Engineer: A tryptophan marks one side of the binding site on our target, the small subunit of NADPH nitrite reductase.

The target sequence is: MKQQVCHLSELTPFQGCGAWIGDQQAALFYLPGDEPHVYALQNWDPIGKAYVMARGIVGDVKGEPCVASPLYKQHFSLLTGQCVEKPDVALKTWRVLVEEGQVYVLLSETALA

The starting minibinder, 76 residues long, is: SSPNSPVMRKMRALLEIFQSRLNEILKKRSPGIYLMSEEEEILEILISKLDNAIENGDDDEEEVYKIVSQILKLLQ

How do they meet?

Analyst: Every structure and outcome here comes from computational prediction, with no affinity measured. A binder loop carrying Ile33 and Tyr34 lies along the target strand from Cys17 to Trp20. The binder's first helix also touches Trp20, while its second runs across target Lys49, Tyr51, Arg55 and Leu71.

Engineer: Does the variant with binder substitutions Gly32 to Met, Glu38 to Gln and Glu41 to Ile retain, exceed or fall short of the starting design's binding?

Analyst: It is predicted to fall far short. Binder Glu41 gives up its salt bridge to target Arg55, while the other two positions have little contact to lose. The variant has no reliable pose, so the cause stays unclear.

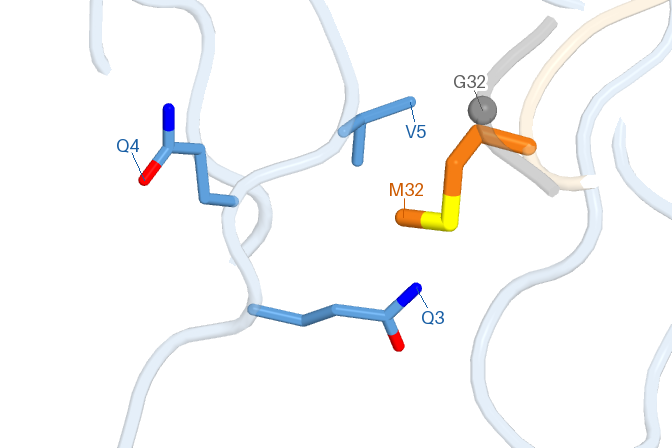
Binder Gly32 to Met near target Gln3, Gln4 and Val5, with the old residue gray, the new one orange and the target's residues blue. Throughout, dashed lines are the polar contacts of just the one model drawn; a bond that most other predictions lack is treated as absent in the text.

Engineer: Would Leu35 to Pro, Glu41 to Lys and Glu44 to Pro strengthen the binder's grip?

Analyst: No, the predicted grip is far weaker, with no dependable placement. Lysine puts a positive charge where binder Glu41 pairs with target Arg55, and proline may distort the helix where binder Glu44 hydrogen-bonds to the backbone of target Tyr51. The loop proline could contribute too.

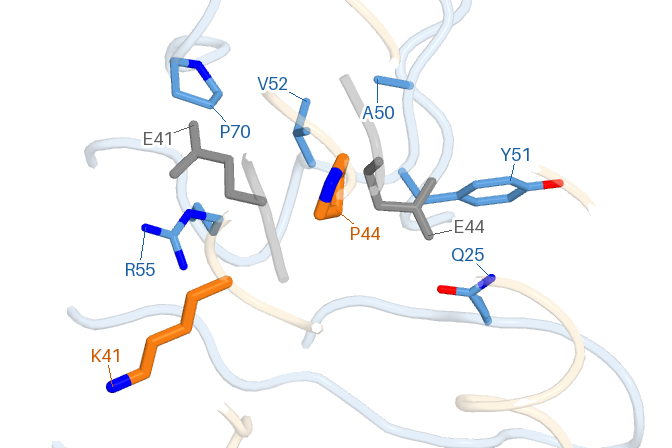
Binder Glu44 to Pro and Glu41 to Lys near target Tyr51, Val52 and Arg55.

Engineer: Is combining Lys27 to Arg, Gly32 to Phe and Asn52 to Asp deleterious to binding?

Analyst: Yes, it is predicted to be deleterious. Binder Arg27 stays against target Trp20 and adds a salt bridge to target Asp23. Binder Phe32 gains a backbone hydrogen bond with Trp20, and binder Asp52 pairs with target Lys49. These apparent gains leave the decline unexplained.

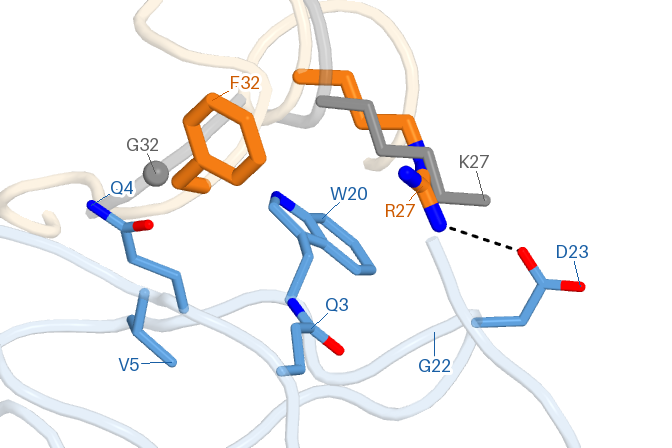
Binder Gly32 to Phe and Lys27 to Arg near target Val5, Trp20 and Asp23.

Engineer: How does a variant with Met36 to Trp and Ser48 to Leu compare with the running best, still the starting design?

Analyst: Its computed binding falls far short, and its pose is uncertain. Binder Met36 originally rests on target Arg55, and binder Ser48 hydrogen-bonds to the backbone of target Lys49. Leucine lacks that hydroxyl, and either larger side chain might crowd the interface.

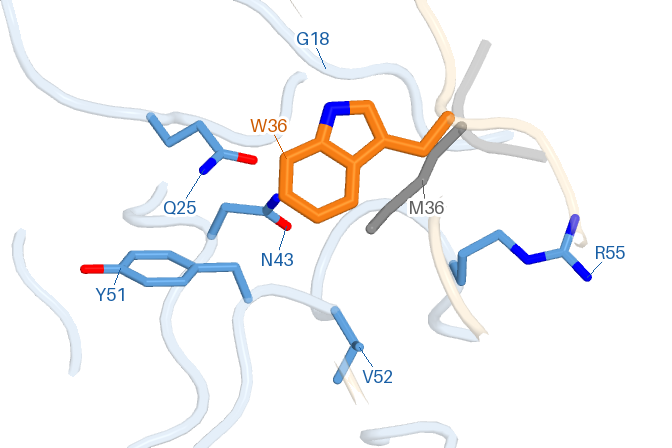
Binder Met36 to Trp, laid onto the earlier pose, near target Tyr51, Val52 and Arg55.

Engineer: Would Tyr34 to Phe, Glu41 to Met and Asp51 to Leu tighten the grip?

Analyst: Yes, predicted binding strengthens, and this becomes the running best. Binder Phe34 keeps the backbone bond to target Gly18 and trades a hydrogen bond with target Gln25 for packing. Binder Met41 loses the salt bridge but lies against target Val52, Arg55 and Pro70. Binder Leu51 reaches target Trp44, whereas the aspartate has no steady partner. Added nonpolar contact plausibly helps, though no single substitution can take the credit.

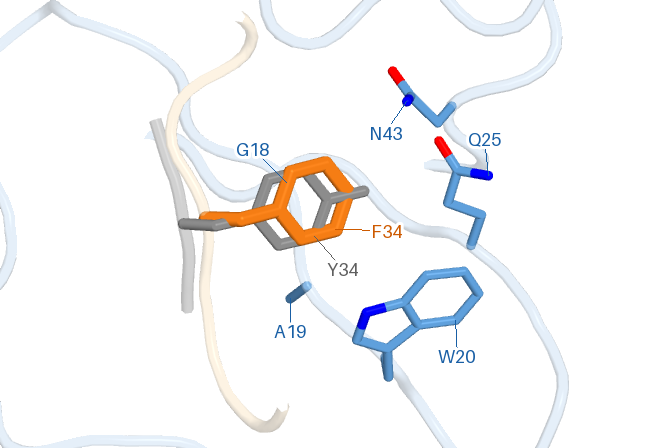
Binder Tyr34 to Phe near target Gly18, Trp20 and Gln25.

Engineer: Is Lys27 to Arg with Gly32 to Lys deleterious?

Analyst: No, the pair is predicted to be advantageous, and both carry forward. Binder Arg27 keeps contact with target Trp20 and adds a hydrogen bond to the backbone of target Gly22. Binder Lys32 preserves a backbone bond with Trp20, and binder Ser30 gains one, which may secure the loop.

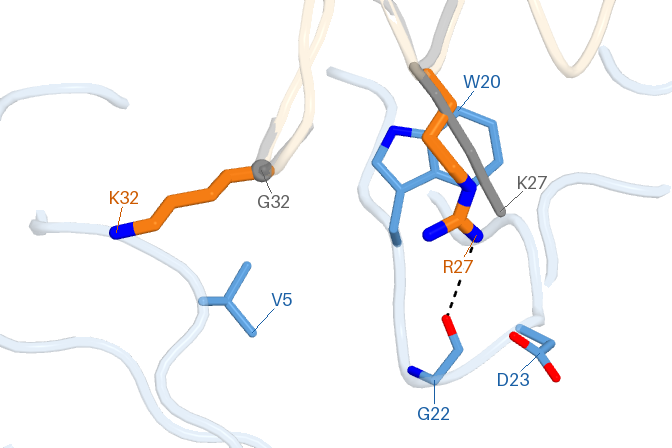
Binder Gly32 to Lys and Lys27 to Arg near target Val5, Trp20 and Gly22.

Engineer: With Ile33 to Tyr, Phe34 to His and Glu55 to Leu, is binding retained, exceeded or reduced?

Analyst: It is greatly reduced in the prediction, which offers no trustworthy pose. Binder Ile33 normally nestles among target Cys6, Glu10, Cys17 and Ala19, where tyrosine may be too large. Histidine makes the neighboring ring more polar, and replacing binder Glu55 removes a salt bridge to target Lys49. Any of these could matter.

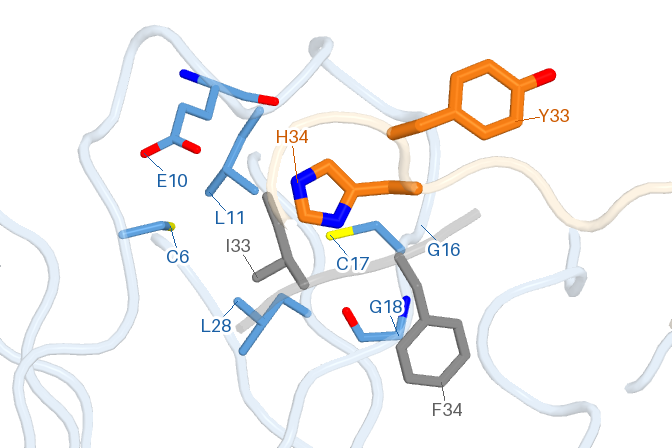
Binder Phe34 to His and Ile33 to Tyr, laid onto the earlier pose, near target Cys6, Cys17 and Gly18.

Engineer: Would Arg27 to Lys, Ile33 to Glu and Ile45 to Val strengthen the hold?

Analyst: No, the modelled hold weakens sharply, and the binder cannot be placed with confidence. Glutamate would bring charge into a largely nonpolar pocket beside target Glu10, a likely penalty. The other changes may cost contacts with target Gly22 and Leu71.

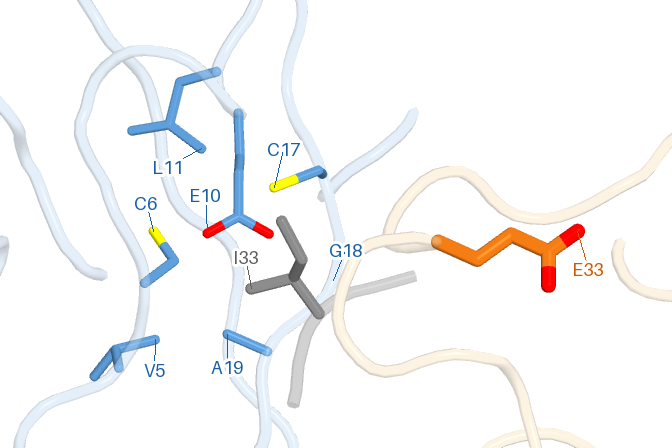
Binder Ile33 to Glu, laid onto the earlier pose, near target Cys6, Glu10 and Cys17.

Engineer: Are Ser30 to Gln, Lys32 to Glu and Asn52 to Gly harmful together?

Analyst: Yes, strongly so for predicted binding. Binder position 30 loses its backbone bond to target Trp20, and binder Leu26 slips off that ring, although Glu32 keeps its own backbone bond. Glycine removes little contact but may loosen the binder's second helix.

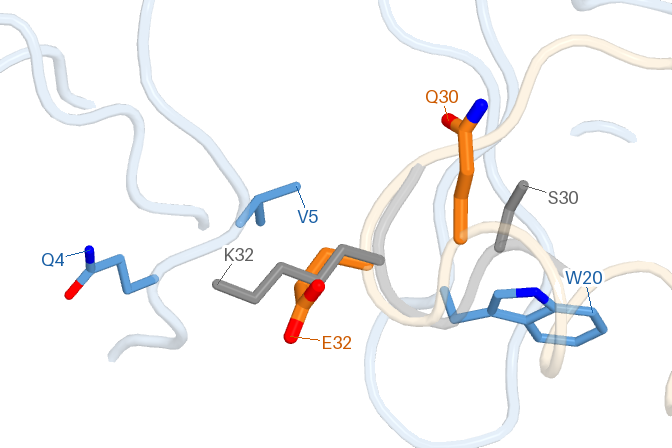
Binder Lys32 to Glu and Ser30 to Gln near target Gln4, Val5 and Trp20.

Engineer: Does the variant with Leu26 to Arg, Arg27 to Lys and Phe34 to Tyr match, exceed or trail the running best?

Analyst: It roughly matches it in predicted binding and is not adopted. All three positions still touch target Trp20. Binder Arg26 and Tyr34 hydrogen-bond to target Gln25, and binder Lys27 pairs with target Asp23. Losing the bond to target Gly22 and the one from binder Ser30 may offset those gains.

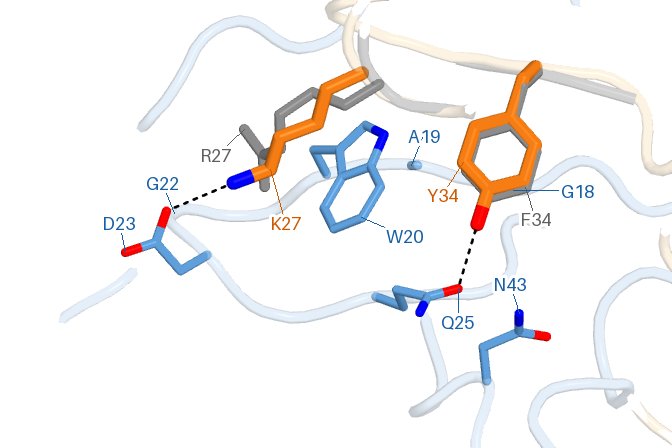
Binder Phe34 to Tyr and Arg27 to Lys near target Trp20, Asp23 and Gln25.

Engineer: Would Leu26 to Phe alone improve the grip?

Analyst: No, the expected grip is far weaker. Both side chains lie against target Trp20, and the small shifts elsewhere do not explain so large a drop. Perhaps a rigid ring fits this space less well than leucine.

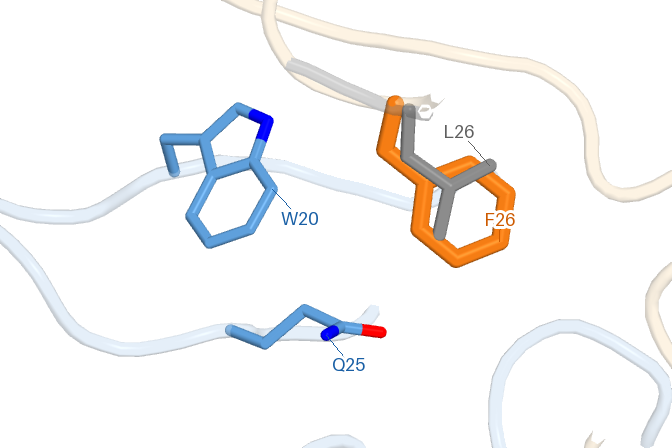
Binder Leu26 to Phe near target Trp20 and Gln25.

Engineer: Is the combination of Leu26 to Lys, Ile33 to Val and Glu55 to Pro deleterious?

Analyst: Yes, computed binding declines. Binder Lys26 leaves target Trp20 for a hydrogen bond to target Gln25, and the shorter Val33 no longer reaches target Glu10. Proline removes the salt bridge to target Lys49 and may strain the helix, so there are several plausible causes.

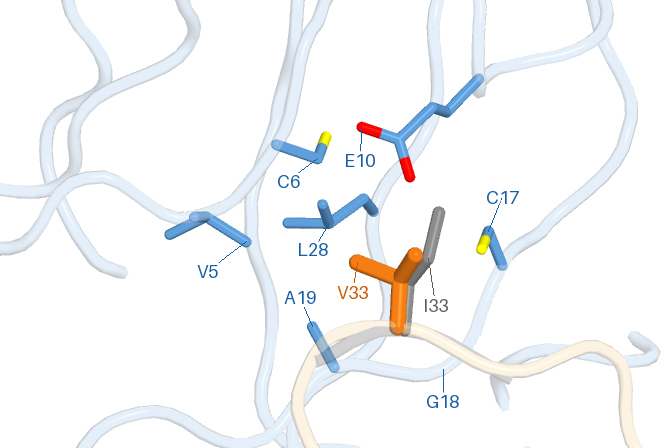
Binder Ile33 to Val near target Cys6, Glu10, Cys17 and Ala19.

Engineer: Does Ile33 to Met by itself retain, exceed or fall short of the running best's binding?

Analyst: It falls short in the prediction. Methionine still touches target Cys6, Glu10 and Cys17 but misses Ala19, and the binder's second helix loses contacts with target Ala50. This suggests the pocket favors isoleucine's branched shape as well as its nonpolar character.

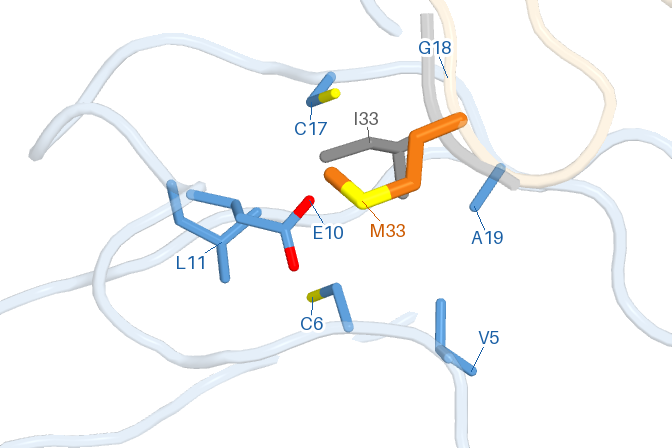
Binder Ile33 to Met near target Cys6, Glu10, Cys17 and Ala19.

Engineer: Would Glu44 to Gln strengthen binding?

Analyst: Yes, it is predicted to, and it joins the running best. Glutamine stays against target Ala50 and Tyr51 but loses the hydrogen bond to the latter's backbone. Binder Gln19 gains contact with Tyr51, while binder Asn23 leaves target Trp20. The contacts give no clear reason, though a neutral side chain may be easier to bury here.

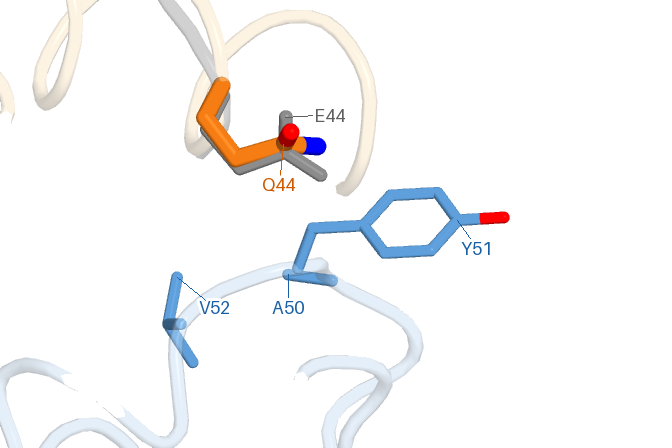
Binder Glu44 to Gln near target Ala50, Tyr51 and Val52.

Engineer: Are Met36 to Phe, Ser37 to Ala and Ser48 to Trp deleterious?

Analyst: Yes, severely, according to the prediction. Binder Phe36 touches target Arg55 but lacks the earlier backbone bond. Binder Trp48 reaches target Ala50 and Leu71 while losing the bond to target Lys49. Its bulk may displace neighbors, since binder Ile45 comes off Leu71 and binder Leu51 off target Trp44.

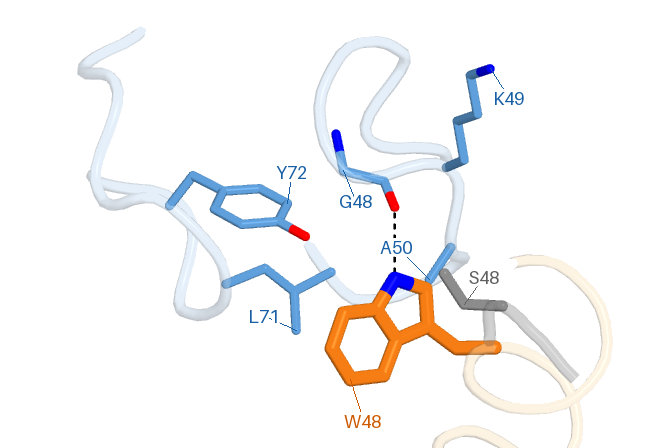
Binder Ser48 to Trp near target Gly48, Lys49, Ala50 and Leu71.

Engineer: Where does Ile33 to Leu with Ser48 to Asn stand against the running best?

Analyst: Its modelled binding falls far short. Leucine touches the same pocket residues, and asparagine keeps the bonds to the backbone of target Gly48 and Lys49 while adding some packing. Binder Leu51 does lose target Trp44, but the contacts explain little of the drop.

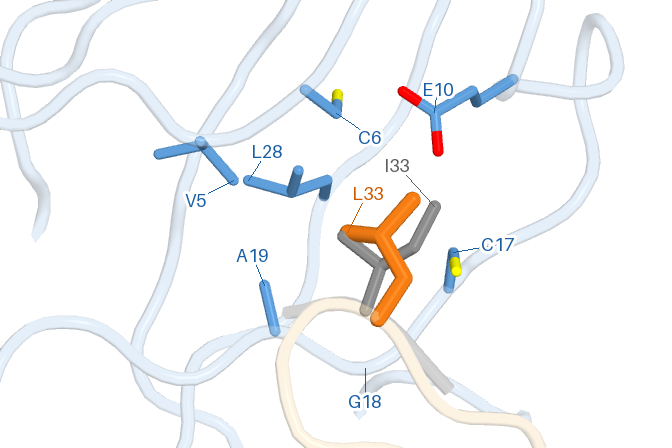
Binder Ile33 to Leu near target Cys6, Glu10, Cys17 and Ala19.

Engineer: Would Leu35 to Ala, Ile45 to Thr and Ser48 to Asn give a firmer grip?

Analyst: No, the predicted grip is much weaker. Binder Ala35 loses target Cys17, binder Thr45 loses target Leu71, and binder Asn48 rests on target Ala50 without serine's hydrogen bonds. Thinner nonpolar packing and the missing bonds probably both count.

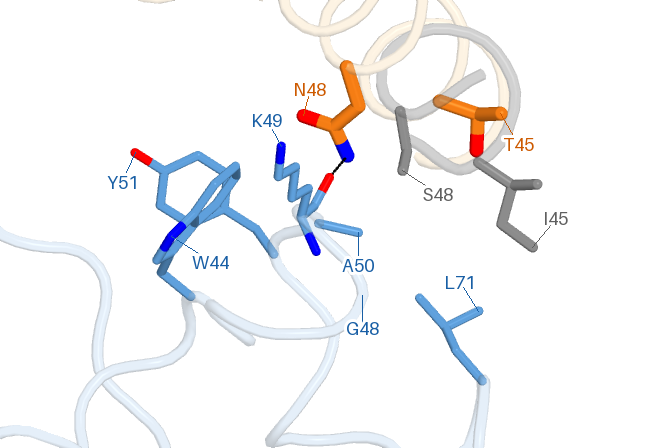
Binder Ser48 to Asn and Ile45 to Thr near target Lys49, Ala50 and Leu71.

Engineer: Are Leu15 to Ala, Asn52 to His and Ala53 to Met deleterious?

Analyst: No, they are predicted to be advantageous, and all are kept. Binder Asn52 only grazes target Gly48 and Lys49, whereas histidine lies against both and hydrogen-bonds to the Gly48 backbone. That is the visible gain, but binder positions 15 and 53, which have no steady target contact, could contribute through the fold.

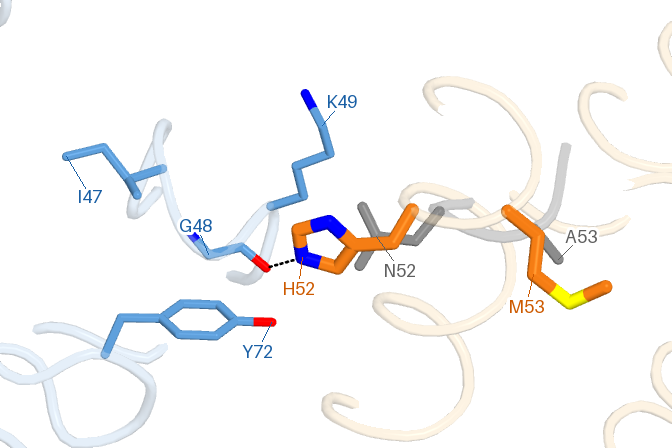
Binder Asn52 to His and Ala53 to Met, with target Ile47, Gly48, Lys49 and Tyr72.

Engineer: Which design is best overall?

Analyst: This last one, which has a confidently modelled interface and far better predicted binding than the start. It carries Ala15, Arg27, Lys32, Phe34, Met41, Gln44, Leu51, His52 and Met53.

Its sequence is: SSPNSPVMRKMRALAEIFQSRLNEILRKRSPKIFLMSEEEMILQILISKLLHMIENGDDDEEEVYKIVSQILKLLQ

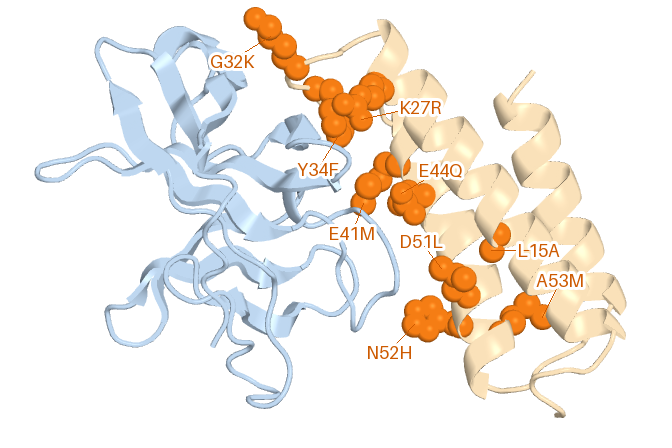
The final complex, with the target pale blue, the binder pale orange and side chains that differ from the start as orange spheres.

Engineer: What does this target want from a binder?

Analyst: The predictions favor a loop whose backbone pairs with target Gly18 and Trp20. That loop sets binder Ile33 into the pocket by target Cys6 and Cys17, followed by an aromatic ring, phenylalanine or perhaps tyrosine. Binder Leu26 and Arg27 cover the target tryptophan.

Along the binder's second helix, they favor nonpolar Met41, Ile45 and Leu51 against target Val52, Leu71 and Trp44 respectively, and neutral Gln44 beside target Tyr51. Small, polar Ser48 and the ring of His52 let the binder hydrogen-bond to the backbone around target Gly48, while binder Glu55 pairs with target Lys49.

They disfavor phenylalanine at binder position 26 and methionine at 33, each tested alone. Every other replacement of Ile33, and every variant that enlarges Ser48, shortens Ile45 or puts proline or glycine in the second helix, also fares worse, though always alongside other substitutions. Extra salt bridges do not guarantee a predicted gain, and close fit appears to matter more.